Engineer: The target is an Imm42 family immunity protein from Capnocytophaga.

Target sequence: MKNSIILGKKDVFCIEAELRQMQEYIFINYCLWGKGKMIGDNTVTTLLSSAKRMIEKVLDKKGNRKLSKEISSYSAKDITDYFMDFLWNESSELSNDIGSCNDECFQGFYLFLIEEKGYDWLLIKDENTEAYIDVKIPSNYIYVVFENFLKWIEQSTILVLRSFLEEKGGIH

Starting minibinder: SRRELERELEEILSRMSPESAREALAFARQLLSTDFGSNNPHGRERSREALRELELIIEIIEEVIEEEERR

Predicted complex (target, then binder):
Amino acid sequence: MKNSIILGKKDVFCIEAELRQMQEYIFINYCLWGKGKMIGDNTVTTLLSSAKRMIEKVLDKKGNRKLSKEISSYSAKDITDYFMDFLWNESSELSNDIGSCNDECFQGFYLFLIEEKGYDWLLIKDENTEAYIDVKIPSNYIYVVFENFLKWIEQSTILVLRSFLEEKGGIH
Amino acid sequence: SRRELERELEEILSRMSPESAREALAFARQLLSTDFGSNNPHGRERSREALRELELIIEIIEEVIEEEERR
Repeated sequence: MKNSIILGKKDVFCIEAELRQMQEYIFINYCLWGKGKMIGDNTVTTLLSSAKRMIEKVLDKKGNRKLSKEISSYSAKDITDYFMDFLWNESSELSNDIGSCNDECFQGFYLFLIEEKGYDWLLIKDENTEAYIDVKIPSNYIYVVFENFLKWIEQSTILVLRSFLEEKGGIH
Repeated sequence: SRRELERELEEILSRMSPESAREALAFARQLLSTDFGSNNPHGRERSREALRELELIIEIIEEVIEEEERR
């Protein structure tokens, strides 16, 4: 099957994804990987448009994810808890939030990204296991992976449409 | 190129019933509205090549259907 991909390295950061067409919609099953651990649930099917909106939100806030001075000395766990408290107690958007509890595929996951000097820092709380995970990723690596994911989705959407056209104009 | 795509699509569409051609148009329009329907200028610029190709495919399908209806 040509509608699946792995972008990046599972022991650093990657996205694993599969597209499926159902009627007039394209769906996606995907998860993230960080430090060799799966983040999210790729058995949960998501509308492609919803996944695209999340990707675009991640890319649109690039450069706006630096850590504030008030919490710059905090541990990874304490920063994660600070951001979770922010989401709970505030109604405003947090630029560091990259998909916490977004759609069913990330249910029970909190996902935050920080742009540090020399690396990008992914912070995760998995409430299903009560695990905290933090991954230091080479600067820009995660953004390149998300950019490539968006391009793959767009190219695959065109290919699905062209296949649909060929099937409807089939040889008899 | 545009000419190659137009030629290819016209051939495929000539083998379709009018109903199948309209289903194809509906599917293409749905993809445009749901998967490329960002009003965000950054999103549209980021997706420019894919958006252009999808719009061209829709245009060609529309033109073929219109010509068939004029006969």

Analyst: All structures and effects on binding here are computed estimates, with no experimental test behind them.

Engineer: What does L54N do in the binder's third helix?

Analyst: It brings a large predicted loss. Binder L54 rests against target I158, and the mutant has no reliable placement on the target. A polar amide is probably a poor partner for that hydrophobic side chain. The starting design remains the parent sequence.

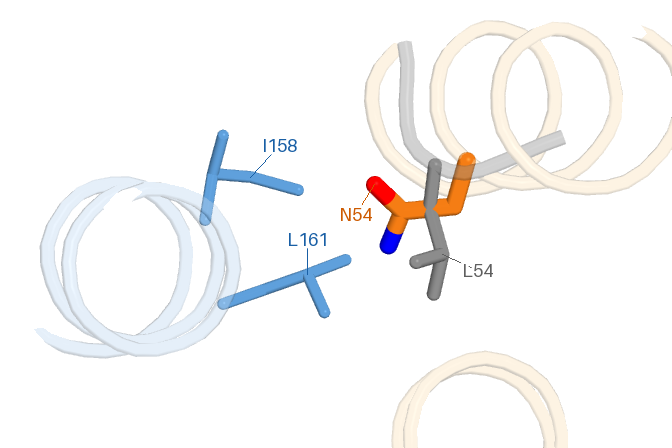
L54N laid onto the parent's pose near target I158 and L161, with the old side chain gray, the new one orange and target residues blue. Only one of the repeated predictions is pictured each time, with dashes for its possible hydrogen bonds; some don't hold up in repeat predictions, and the text doesn't count them.

Engineer: And R15L, in the first helix?

Analyst: Predicted affinity falls sharply. Binder R15 lies against target G169 and hydrogen bonds to its backbone. A leucine side chain cannot make that bond, which may be why the binding mode becomes uncertain.

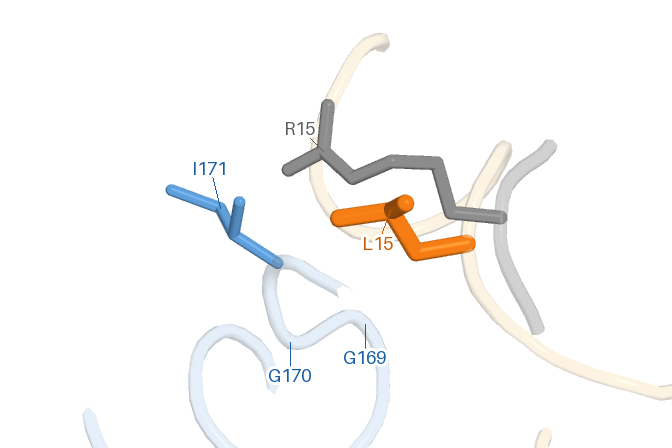
R15L overlaid on the parent's pose beside target G169, G170 and I171.

Engineer: How about M16P, in the following loop?

Analyst: That mutant is a far poorer predicted binder, with no dependable pose. Methionine reaches target L165, K168 and G169. Proline is shorter and restricts the backbone, so it could both give up that packing and distort the loop.

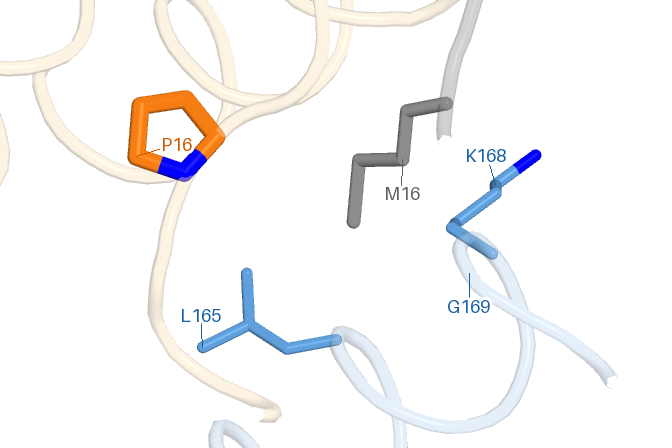
M16P overlaid on the parent's pose near target L165, K168 and G169.

Engineer: What happens with A28L in the second helix?

Analyst: It is far inferior by the score. The alanine methyl meets target L161, and with leucine the complex is poorly defined. The space may be too tight for a larger hydrophobic group.

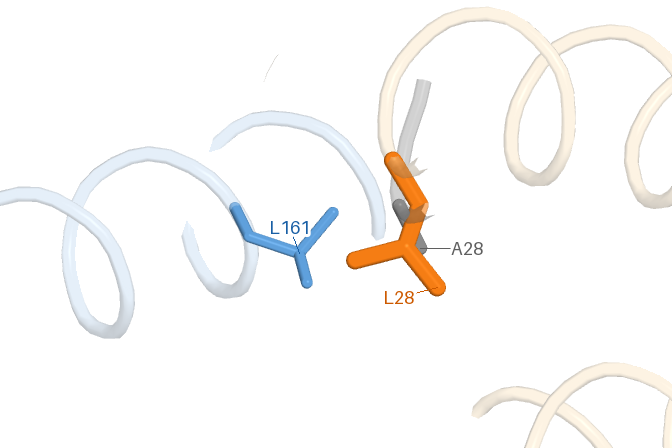
A28L beside target L161.

Engineer: What about A50E in the third helix?

Analyst: The predicted loss is large, and the binder's placement becomes doubtful. Binder A50 sits against target E154, so glutamate would plausibly add both crowding and a repelling negative charge.

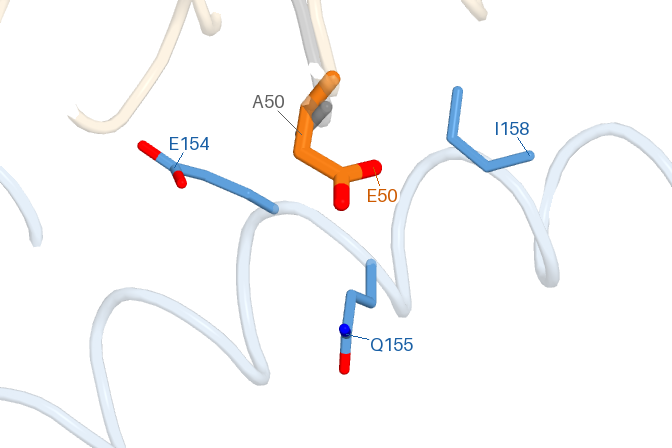
A50E with target E154, Q155 and I158.

Engineer: How does F27Y fare in the second helix?

Analyst: Predicted affinity drops steeply. Binder F27 nestles among target Q21, E24, V160, L161 and F164, whereas the mutant yields no trustworthy pose. The added hydroxyl may lack room or a hydrogen-bonding partner.

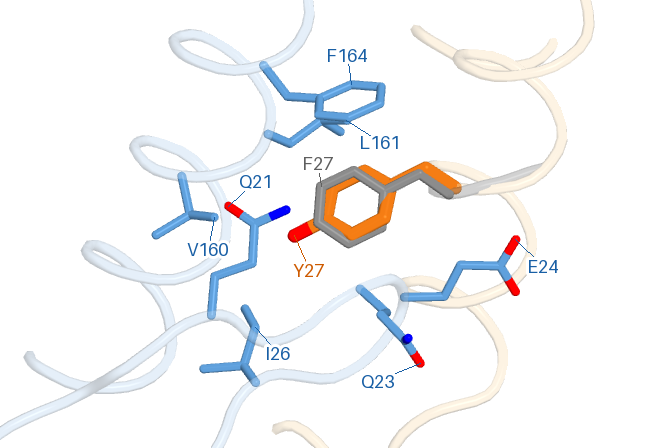
F27Y overlaid on the parent's pose among target Q21, Q23, E24, I26, V160, L161 and F164.

Engineer: And F27E at the same position?

Analyst: It is a poorer predicted binder than the parent sequence. Glutamate only grazes target L161, suggesting that the ring's packing matters. Binder A24 and A28 also lose target F164 and L161, respectively, though binder D35 gains a salt bridge to target K52. The contacts don't explain why tyrosine costs more.

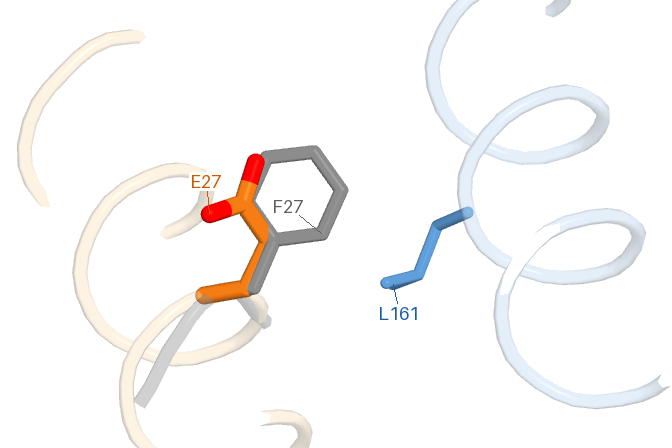
F27E near target L161, with the parent laid onto the mutant's pose.

Engineer: What does L54K give?

Analyst: A large predicted loss, without a credible pose. Lysine puts a charged tip where leucine meets target I158. As with asparagine, polarity seems unwelcome against this hydrophobic surface.

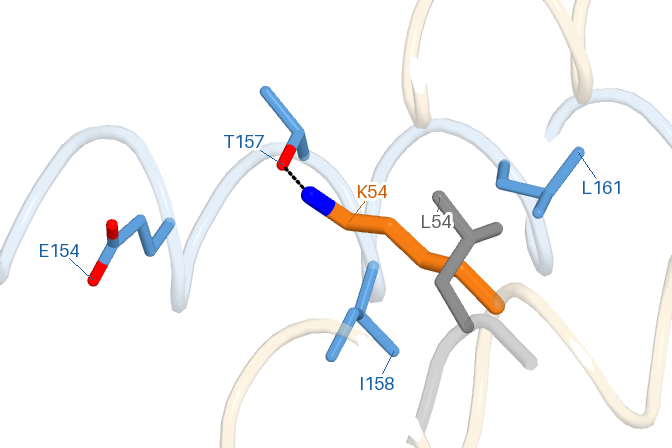
L54K among target E154, T157, I158 and L161.

Engineer: What if the first helix carries E8R?

Analyst: By the score, that is far inferior. Binder E8 forms a salt bridge with target R162. Reversing the charge would turn attraction into repulsion, a likely reason the mutant finds no settled position.

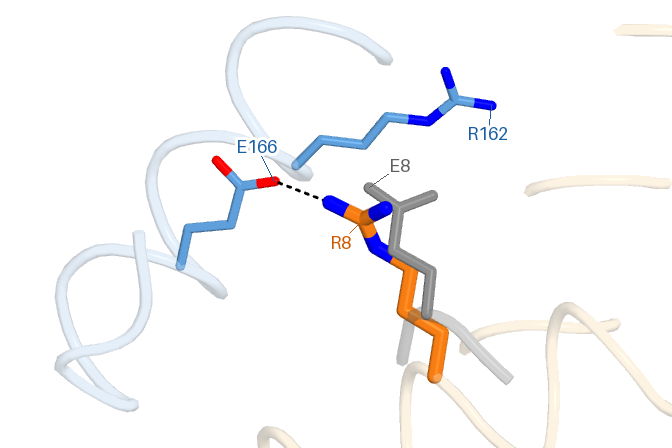
E8R near target R162 and E166.

Engineer: How does R46N in the third helix compare?

Analyst: Predicted affinity falls. Arginine stretches along target L59 and L150 and forms a salt bridge with D60, while asparagine touches K151 instead. Binder R44 picks up target L59, but binder N40 loses its hydrogen bond to D60. Both length and charge appear useful here.

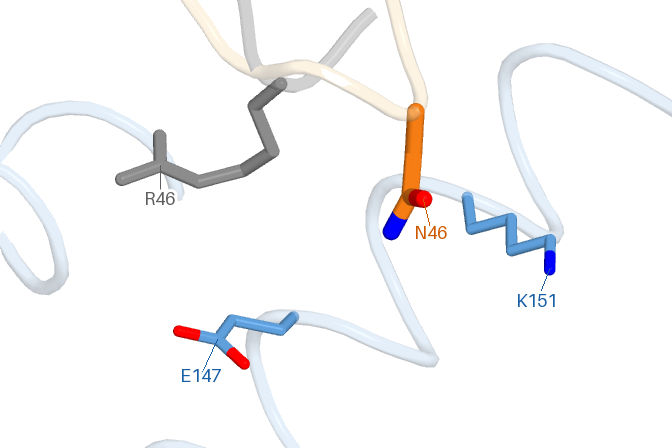
R46N near target E147 and K151, with the parent laid onto the mutant's pose.

Engineer: And A50L?

Analyst: This mutant is a much poorer predicted binder, and its docking is uncertain. Both uncharged leucine and glutamate fare badly in place of the alanine against target E154, which points to size as the shared problem.

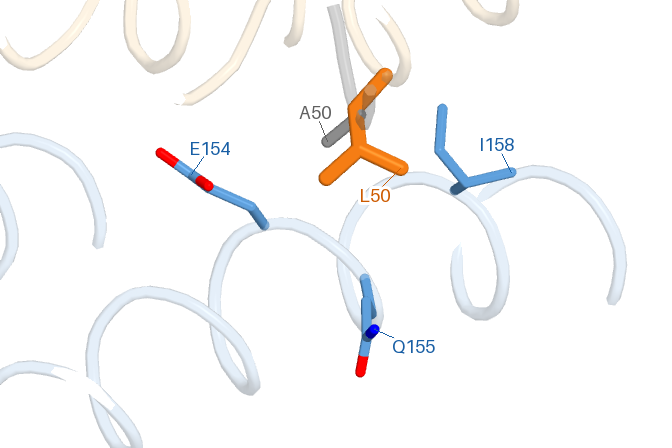
A50L with target E154, Q155 and I158.

Engineer: What comes of E53V, a turn further along?

Analyst: Predicted affinity falls a long way. Binder E53 leans on target I158, and the mutant lacks a convincing pose. Valine is shorter and less favorable in helices, but the contacts alone don't account for the loss.

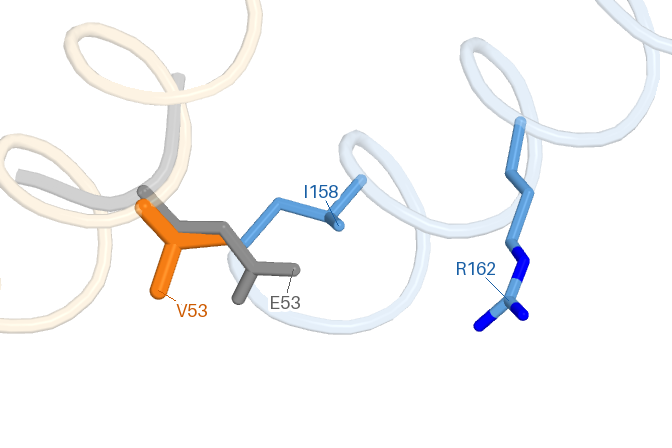
E53V near target I158 and R162.

Engineer: What is the effect of A28G?

Analyst: It is far inferior by the score, leaving the complex ill defined. Glycine removes the methyl that touches target L161 and may loosen the helix. Together with the leucine result, this suggests alanine is about the size that fits. The parent sequence is still the starting design.

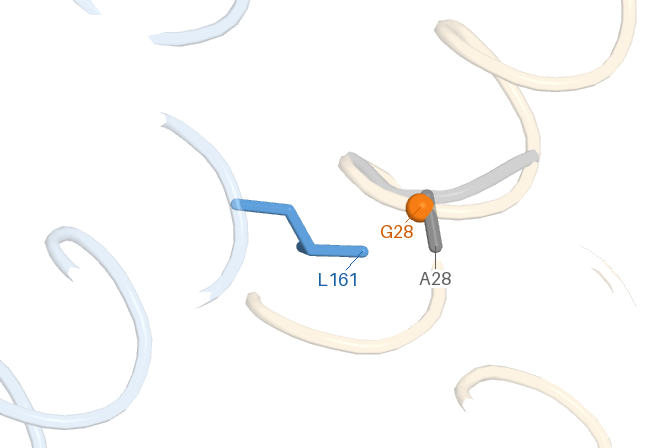
A28G beside target L161.

Engineer: How about D35F in the second helix?

Analyst: That gives a predicted gain. Aspartate hydrogen bonds to the backbone of target S49. Phenylalanine gives this up but contacts target L48, K52, L150, I153 and E154, while the binder backbone keeps its hydrogen bond to K52. The added nonpolar packing apparently outweighs the losses, which include binder R15's hydrogen bond to target G169 and binder F36's contact with target T157. D35F joins the parent sequence.

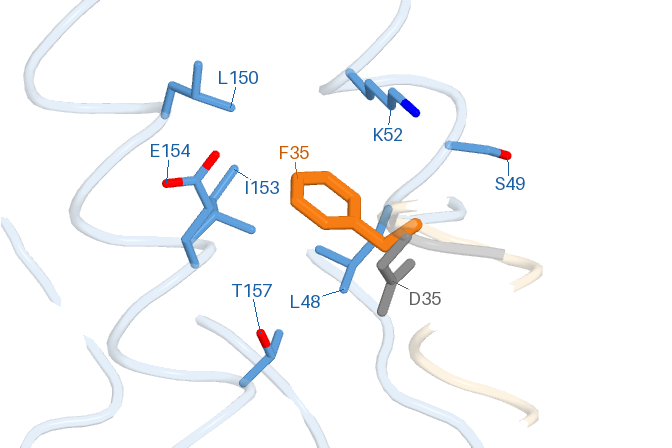
D35F among target L48, S49, K52, L150, I153, E154 and T157.

Engineer: What does L54F do on that background?

Analyst: Predicted affinity rises. In this parent, binder L54 only brushes target L161, whereas phenylalanine spans T157, I158 and L161. A larger hydrophobic group seems to cover the surface that the polar replacements suit poorly. Binder F35 now also reaches target I26 and S49, and binder R15 regains its hydrogen bond, although binder S20, A24 and Q30 lose contacts. The parent sequence now carries D35F and L54F.

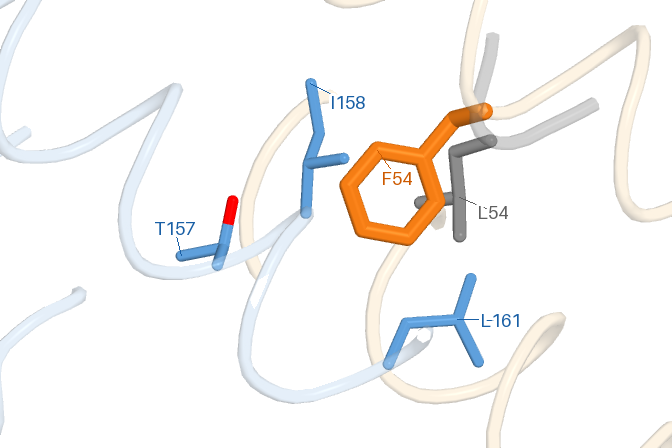
L54F against target T157, I158 and L161.

Engineer: And F35Q?

Analyst: It is inferior to the parent sequence by the score. Glutamine keeps the backbone hydrogen bond to target K52 and still touches L48, S49 and T157, but loses the ring's packing with I26 and K52. A flexible polar chain probably fills this site less well.

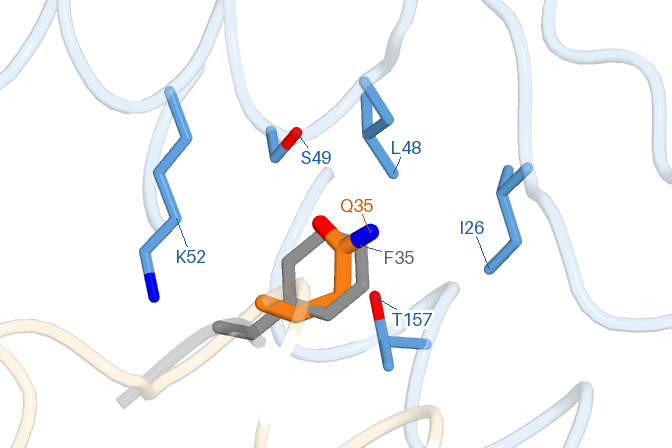
F35Q among target I26, L48, S49, K52 and T157.

Engineer: What about S20A in the second helix?

Analyst: Predicted affinity is essentially unchanged. Serine makes only glancing contact with target K168, and alanine has no consistent partner, so the position seems peripheral. Binder R15's hydrogen bond to target G169 also disappears, so that bond alone may not explain the R15L result. The parent sequence keeps S20.

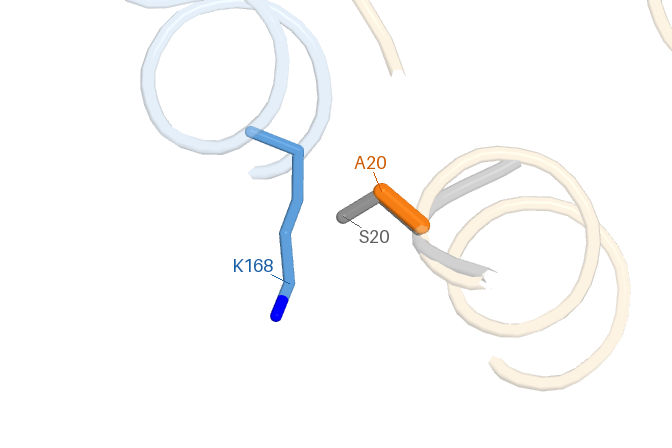
S20A near target K168.

Engineer: How does F35N fare?

Analyst: The result is a predicted loss. Asparagine retains the backbone hydrogen bond to target K52, but of the ring's packing partners only T157 remains. Binder L31 picks up target I26, while binder R15 loses its hydrogen bond and binder E8 comes near the like charge of target E166. As with glutamine, an amide seems unable to replace the ring, so F35 stays.

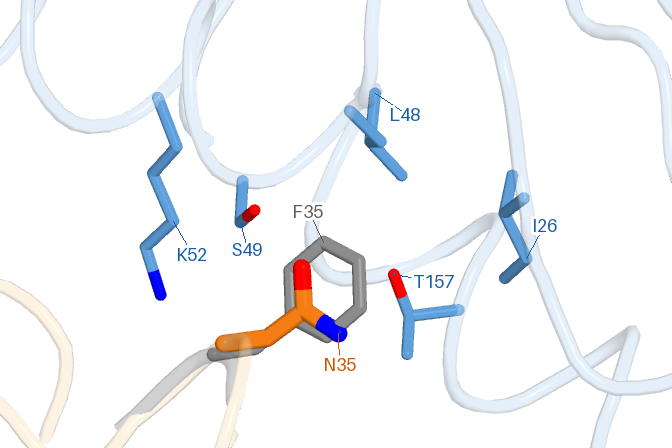
F35N among target I26, L48, S49, K52 and T157.

Engineer: Which design comes out best overall?

Analyst: The one combining D35F and L54F. It is a far better predicted binder than the starting design, with a confidently modeled interface.

Final sequence: SRRELERELEEILSRMSPESAREALAFARQLLSTFFGSNNPHGRERSREALREFELIIEIIEEVIEEEERR

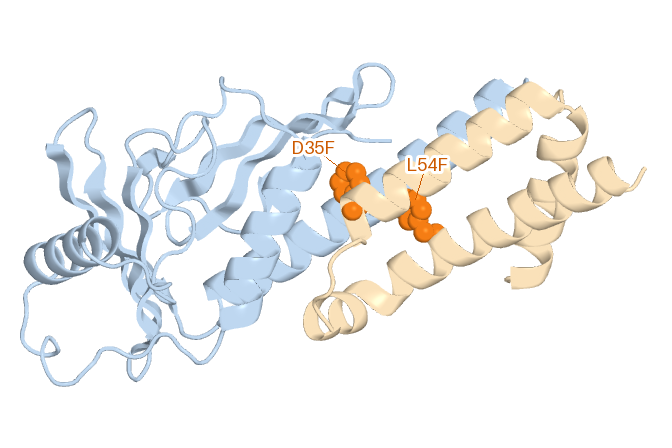
The whole final complex, with the target pale blue, the binder pale orange and the side chains changed from the start as orange spheres.

Engineer: What does this target want from a binder?

Analyst: The predictions favor broad hydrophobic coverage, with phenylalanine at binder positions 27, 35 and 54. F27 meets target V160, L161 and F164, F35 occupies the site around target I26, L48 and K52, and F54 covers target T157, I158 and L161. Between these bulky groups, they favor alanine at binder positions 28 and 50, close against target L161 and E154.

Around that core, the models prefer complementary charges, pairing binder E8 with target R162 and binder R46 with target D60. They also favor keeping binder R15 by target G169, M16 against target L165 and E53 against target I158, while binder position 20 accepts serine or alanine.

The predictions argue against polar or charged replacements for the phenylalanines, including even tyrosine at 27. They likewise disfavor bulk at 28 or 50, glycine at 28, proline at 16, a reversed charge at 8, and the shorter side chains tried at 15, 46 and 53.